# Reading a nanobody interface with a PadR domain

The nanobody covers a surface of helices and adjoining strands, lined with aromatic, aliphatic and basic side chains, on the transcription regulator PadR N-terminal domain-containing protein from Nostoc. Nothing here was measured: structures and binding effects alike are computed.

Target sequence: MNKDESEVFNLLKKAGPLRAVQIYETLHMGFHRLYPALHNLRKQGFIQGRKQPGNKLTYELTGLQPPK

Starting nanobody: QVQLQESGGGLVQAGGSLRLSCAASGRTSSIFMMGWFRKAPGKEREFVAAIVWSSGDTYYADSVKGRFAFSRDNAKNTVYLQMNSLKPEDTAVYYCVASDDLITPDDSGLADYYWGQGTQVTVSS

The predicted pose of the binder on its target:
């Protein structure tokens, strides 16, 4: 994982499921950094999106641990 | 509900410019991002640009970077796409989108966007 991916992963580990807007506001990570981080974490299986009532999308850890 | 109204499309010669507008109405306080996608005949829908509403943070597809400029008018709930140095391959129907979540280039299908009806941009050689 790169630096941006680690920041997102660790936030979700600490805070539990969050919406992209909450991740953006908490980390102050611009979209050009946040989108690739979320995309790569999801493709590698470290996080997943979950659709909540009202079509709200949250991101959460899958439980897969990143390699050291 | 969010309603989106696009305007500013038309016919222009290669090298020319157009400015697209998108006005949002309805429950606009929930908007996190606005963006533009385009659909050309025989091609898949393509991400063009997105803007984070609160900060003005912008992101562009590589094919338009340096030629297109995305901006917002906070007072009017309106965003603009300034399209310069237009090429025939920019010909498409341009759709405004809004979301209370990320607008992503690959459109994972996990979030639903609000979509405008589209405005035609035709660039002749």
């Amino acid at each position: 994982m790169n630096k941006d991916e680690s920041e997102v992963f660790n936030l979700l580990k600490k805070a539990g499921p969050l919406r992209a807007v909450q991740i953006y506001e908490t980390l102050h990570m611009g979209f050009h950094r946040l989108y690739p981080a979320l995309h790569n974490l999801r493709k590698q299986g470290f996080i997943q999106g979950r659709k909540q009532p009202g079509n709200k999308l949250t991101y959460e850890l899958t439980g897969l641990q990143p390699p050291k | 509900q969010v309603q989106l109204q696009e305007s500013g499309g038309g016919l222009v010669q290669a090298g020319g410019s157009l400015r697209l507008s998108c006005a949002a109405s309805g429950r606009t306080s929930s908007i996190f991002m606005m963006g533009w996608f385009r659909k050309a005949p025989g091609k898949e829908r393509e991400f063009v640009a997105a803007i984070v509403w609160s900060s003005g943070d912008t992101y562009y597809a590589d094919s338009v970077k340096g030629r297109f400029a995305f901006s917002r008018d906070n007072a009017k709930n309106t965003v603009y796409l300034q399209m310069n140095s237009l090429k025939p391959e920019d010909t498409a129907v341009y759709y405004c989108v809004a979301s209370d979540d990320l607008i992503t280039p690959d459109d994972s299908g996990l979030a639903d966007y609000y979509w405008g009806q589209g405005t035609q941009v035709t660039v002749s050689s």

Numbering is sequential along each chain, not by an antibody scheme, and residues are the binder's unless assigned to the target. Each candidate is made from, and compared with, the best design so far, called the parent sequence.

## CDR3 along the target surface

What does D100S do?

Prediction: The mutation is neutral in silico and is not kept. Asp100 forms salt bridges with target Arg19 and Lys56. Serine loses both but hydrogen-bonds to that arginine, which may compensate.

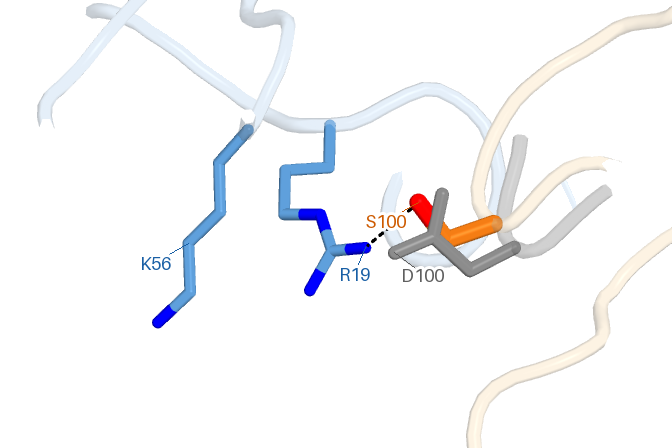
D100S beside target Arg19 and Lys56, with the old side chain gray, the new one orange and target residues blue. Throughout, dashed lines are the polar contacts of just the one model drawn; the text counts only contacts that most of the models share.

How does D101L fare?

Prediction: It underperforms in silico and is dropped. Asp101 rests against target Leu57, but the candidate cannot be placed reliably, so its contacts offer no explanation.

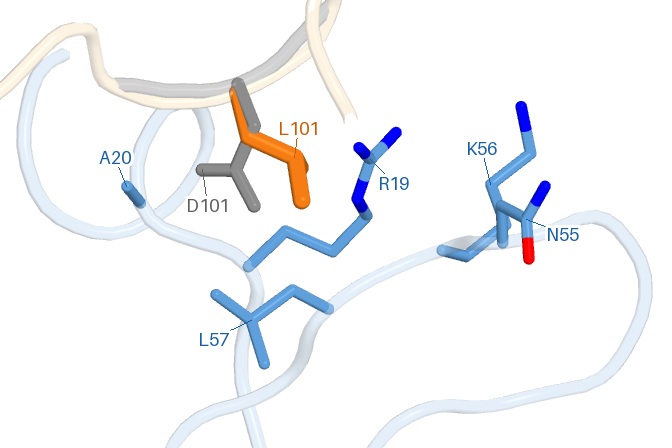
D101L overlaid on the parent's pose, near target Arg19, Lys56 and Leu57.

What follows from L102D?

Prediction: It is predicted to be tolerated, and the parent sequence stands. Leucine contacts target Ala20 and Phe31, whereas aspartate keeps the alanine and hydrogen-bonds to target Tyr35. The binder shifts, bringing Phe32 and Val52 against target Phe31, perhaps covering for leucine.

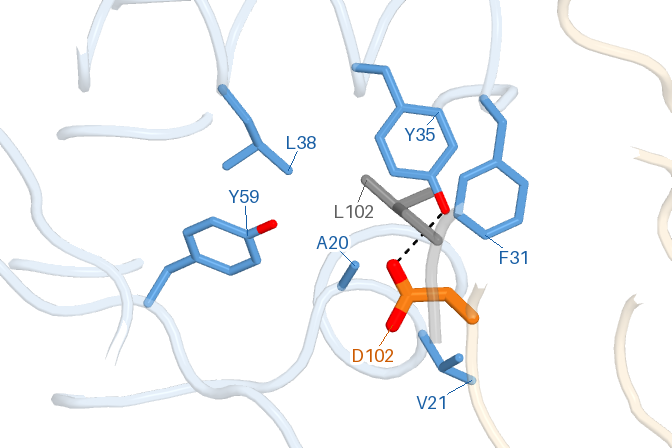
L102D with target Ala20, Phe31 and Tyr35.

Does P105A matter?

Prediction: Modelled binding is about the same, so proline stays. Its packing against target Tyr35 gives way to a backbone hydrogen bond, while Asp106 loses its bond to that tyrosine, plausibly an even exchange.

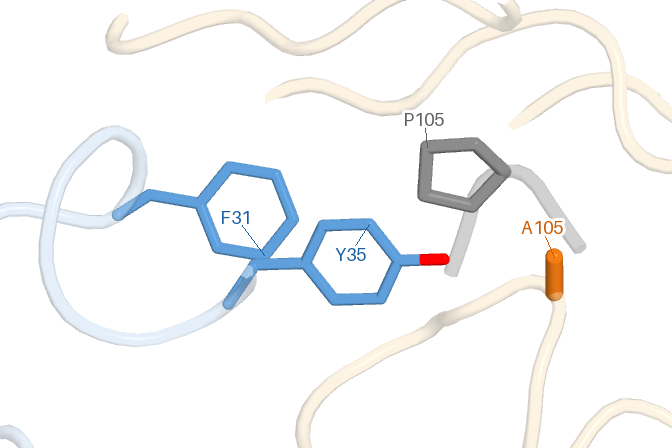
P105A beside target Phe31 and Tyr35.

## The CDR2 side

What is the effect of Y59R?

Prediction: It is predicted to be neutral and is set aside. The binder's tyrosine lies against target Phe31 and His32, the arginine against target Phe31 and Tyr35. Added Asp57 contacts may offset a salt bridge lost between Asp112 and target Lys51.

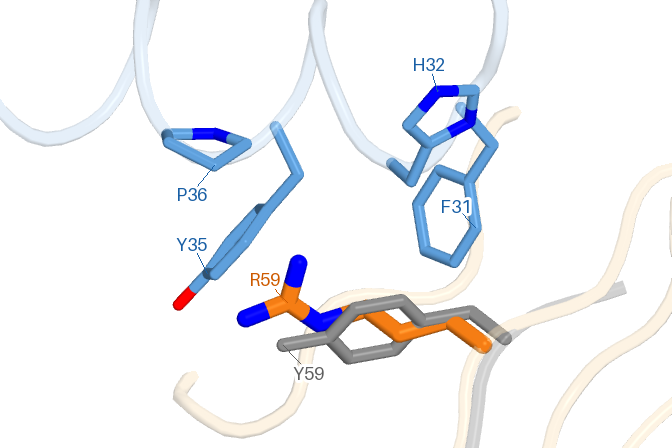
Y59R near target Phe31, His32 and Tyr35.

And W53R?

Prediction: This candidate outperforms in silico and becomes the parent sequence. Neither side chain holds a stable target contact, suggesting an indirect effect. Leu102 gains packing with target Tyr24 and Leu34, although Asp112 loses its bridge to target Lys51.

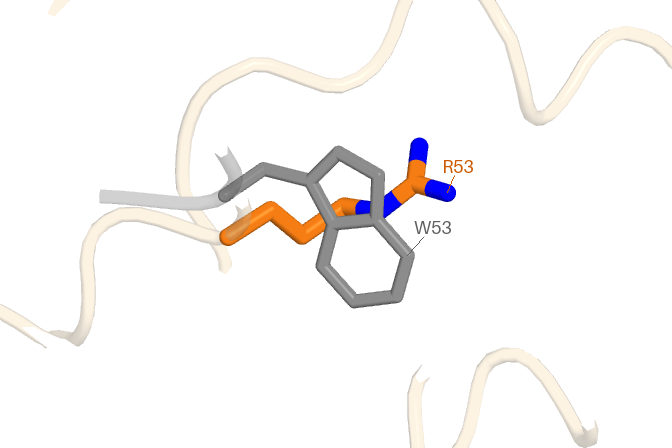
W53R, with no target residue near enough to draw.

## CDR3 between helix and strand

How does T104L compare?

Prediction: It is predicted to bind more tightly and is carried forward. Threonine meets only target Tyr35, while leucine also reaches target Phe31 and Tyr59, probably filling this aromatic patch better. Asp106 also gains a salt bridge to target Arg42.

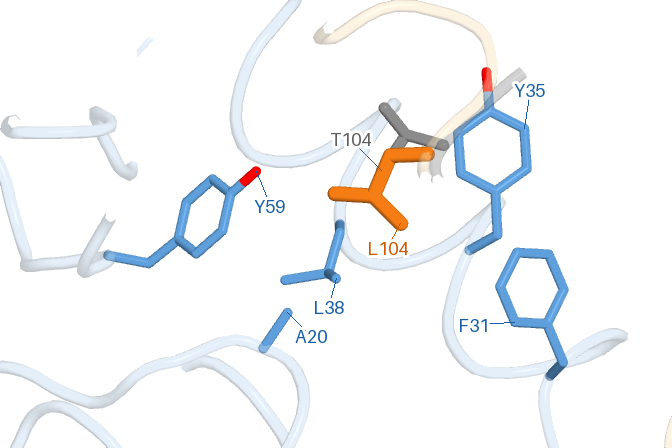
T104L among target Phe31, Tyr35, Leu38 and Tyr59.

What happens with D107S?

Prediction: The computed effect is neutral, and aspartate stays. In this parent, Asp107 pairs with target Arg42 and hydrogen-bonds to target Tyr59. Serine sustains neither interaction, suggesting that they contribute little overall.

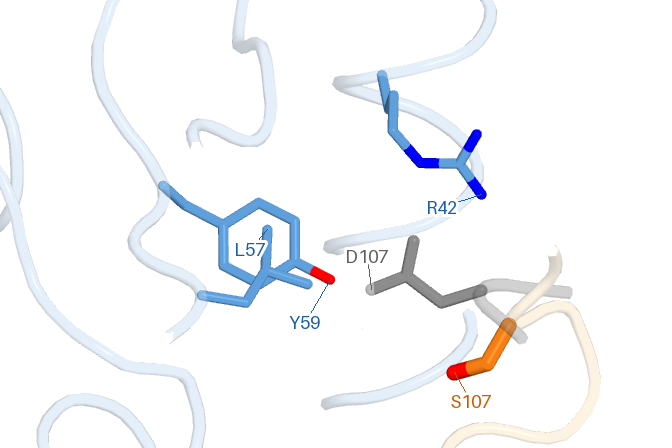
D107S with target Arg42, Leu57 and Tyr59.

## Around target Phe31

What does M33S do in CDR1?

Prediction: It is predicted to be beneficial and joins the parent sequence. Methionine touches target Phe31, while serine has no lasting target contact. Ala50 now meets that ring, so removing bulk may let it settle more comfortably.

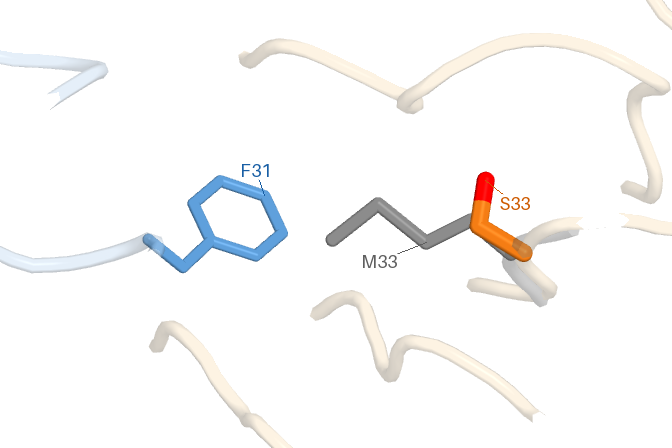
M33S beside target Phe31.

How does Y59F/L102N fare?

Prediction: The pair is predicted to be severely damaging and is discarded. Phe59 preserves tyrosine's contacts, but Asn102 gives up leucine's packing with target Tyr24 and Phe31 while bonding to the backbone of target Val21. Lost hydrophobic contact is a plausible cause, though neither mutation is isolated, and L102D was tolerated in an earlier parent with a shifted pose.

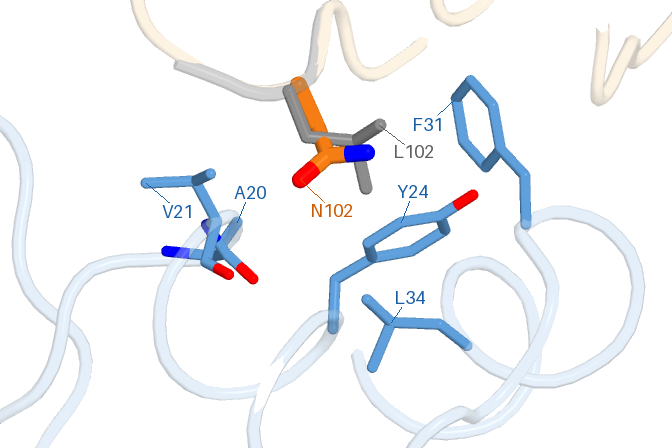
L102N near target Ala20, Val21, Tyr24 and Phe31.

## CDR3 beside the strands

What does D107S do in the current parent sequence?

Prediction: Again it is predicted to be tolerated, and it is not adopted. Serine gives up contacts with target Arg42, Leu57 and Tyr59, so this aspartate appears dispensable.

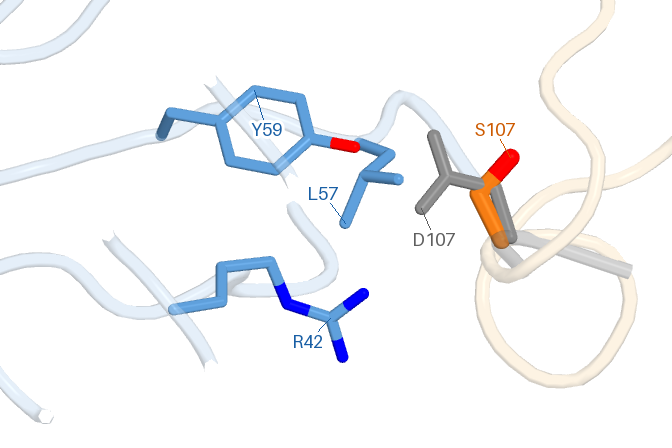
D107S alongside target Arg42, Leu57 and Tyr59.

What about L110Q?

Prediction: It roughly matches the parent in silico, and leucine remains. Glutamine loses the packing against target Leu57, and Asp107 its bridge to target Arg42. Neither contact seems essential.

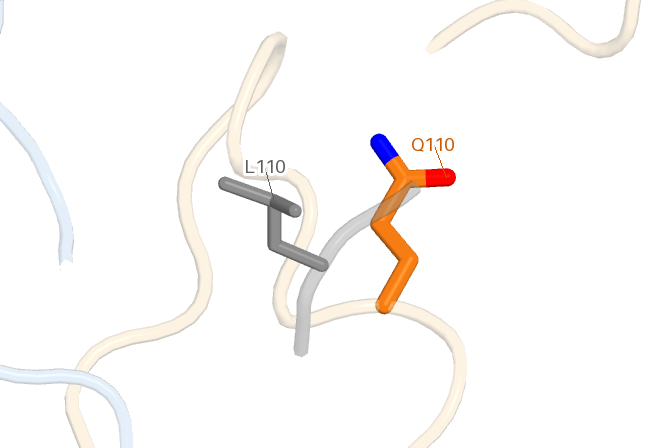
L110Q, with the old binder overlaid on the new pose and no target residue near enough to draw.

## Across the binding loops

What results from D100Y/I103L?

Prediction: Weaker binding is predicted, so both are dropped. Tyr100 only grazes target Val21 and forfeits aspartate's salt bridge to target Arg19, against which Asp101 also stops packing. Either residue at 103 just brushes target Phe31. This points to position 100, without proof.

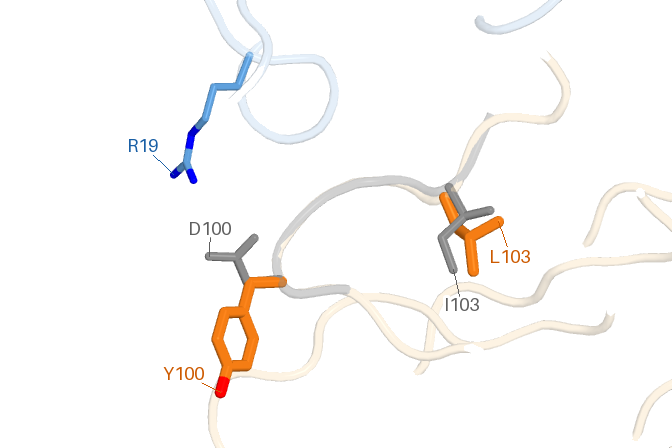
D100Y/I103L with target Arg19.

How does S55G/S108G compare?

Prediction: The pair is predicted to be advantageous, and both are kept. Gly55 loses serine's hydrogen bond to target Tyr24, while position 108 goes from no stable contact to skimming target Arg42. Asp106 trades packing against target Tyr35 for a backbone hydrogen bond and meets target His39, Leu110 reaches target Gly49, and Asp107 loses its salt bridge. Glycine may let the loops resettle, but neither mutation can be credited alone.

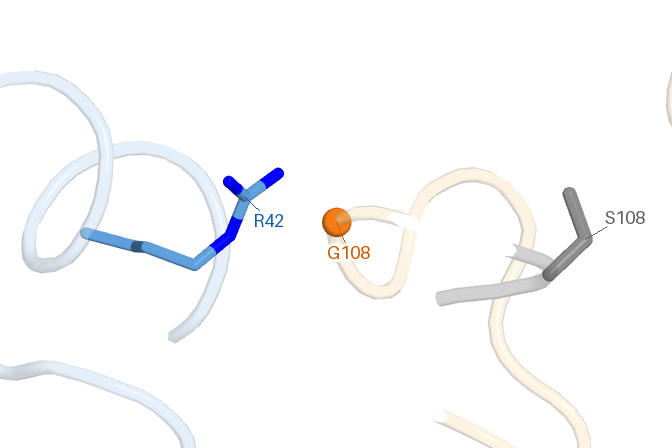
S108G near target Arg42, with the old binder overlaid on the new pose.

What does F32M/L110I do?

Prediction: It underperforms in silico and is left behind. Phe32 lies against target Val21 and Tyr24, whereas methionine scarcely reaches target Val21 and Glu25. Ile110 retains leucine's partners, making the missing ring the likelier cause, although the mutations are not separated.

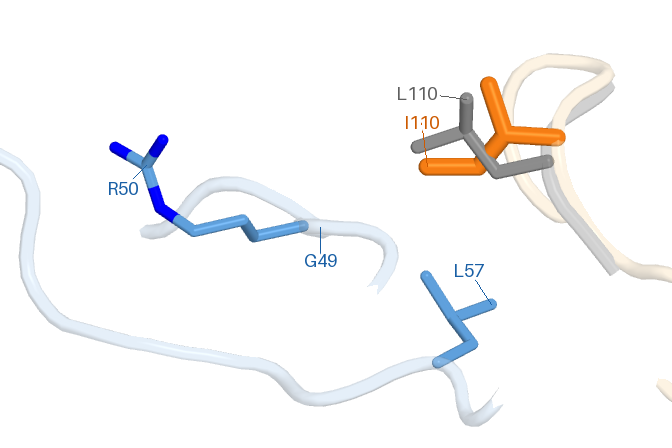
L110I beside target Gly49, Arg50 and Leu57.

What is expected of D57Q?

Prediction: It is predicted to be deleterious, so aspartate stays. Both residues hydrogen-bond to the backbone of target Phe31, but only aspartate also packs against that residue and bonds to target Tyr24. The longer, uncharged glutamine apparently fits less well.

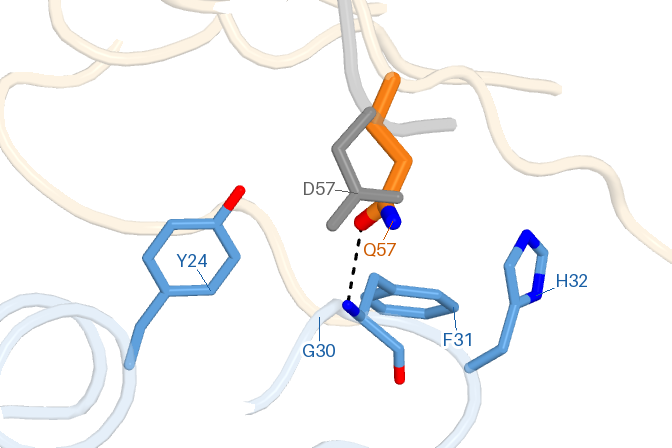
D57Q with target Tyr24, Gly30, Phe31 and His32.

How does F32Y/D106E fare?

Prediction: This candidate is predicted to bind more weakly and is not kept. Tyr32 retains phenylalanine's contacts and adds a hydrogen bond to target Glu25. Glu106 keeps the salt bridge to target Arg42 but loses the backbone bond there and the bridge to target Lys43, while Leu102 leaves target Phe31. Either mutation could be responsible.

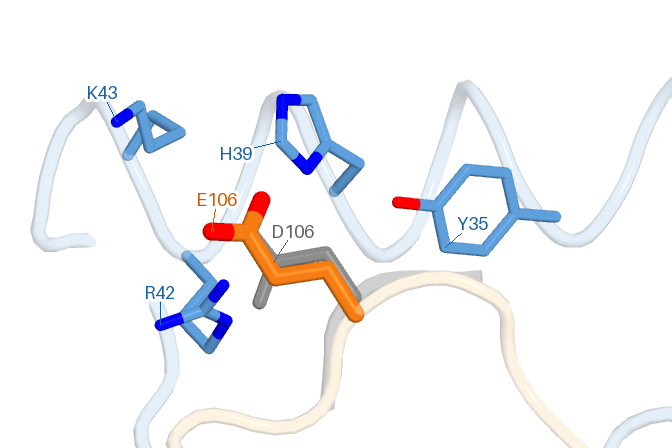
D106E among target Tyr35, His39, Arg42 and Lys43.

## The whole interface

The best design carries M33S/W53R/S55G/T104L/S108G. It far outperforms the starting nanobody in silico, and its interface is modelled with confidence.

Final sequence: QVQLQESGGGLVQAGGSLRLSCAASGRTSSIFSMGWFRKAPGKEREFVAAIVRSGGDTYYADSVKGRFAFSRDNAKNTVYLQMNSLKPEDTAVYYCVASDDLILPDDGGLADYYWGQGTQVTVSS

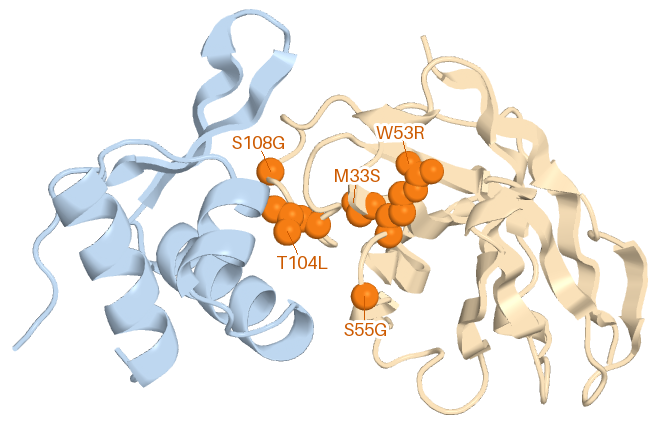
The final complex, with the target pale blue, the binder pale orange and side chains that differ from the start as orange spheres.

The predictions favor a hydrophobic center: Phe32 against target Val21 and Tyr24, Leu102 against target Ala20, Tyr24 and Phe31, and Leu104 against target Tyr35, Leu38 and Tyr59. Support is most direct for Leu104.

Around this center they favor aspartates. Asp57 bonds to target Tyr24 and the backbone of target Phe31, Asp100 and Asp101 pair with target Arg19, and Asp106 pairs with target Arg42 and Lys43. Serine at 33, arginine at 53 and the glycine pair at 55 and 108 seem to help indirectly. Serine at 100 or 107, arginine at 59, alanine at 105 and glutamine at 110 are tolerated where tried.

The predictions disfavor glutamine at 57, leucine at 101, and the pairs D100Y/I103L, F32M/L110I, F32Y/D106E and, above all, Y59F/L102N. The last two each add a hydrogen bond yet lose contact with target aromatic rings, which argues for preserving that packing before seeking new polar contacts.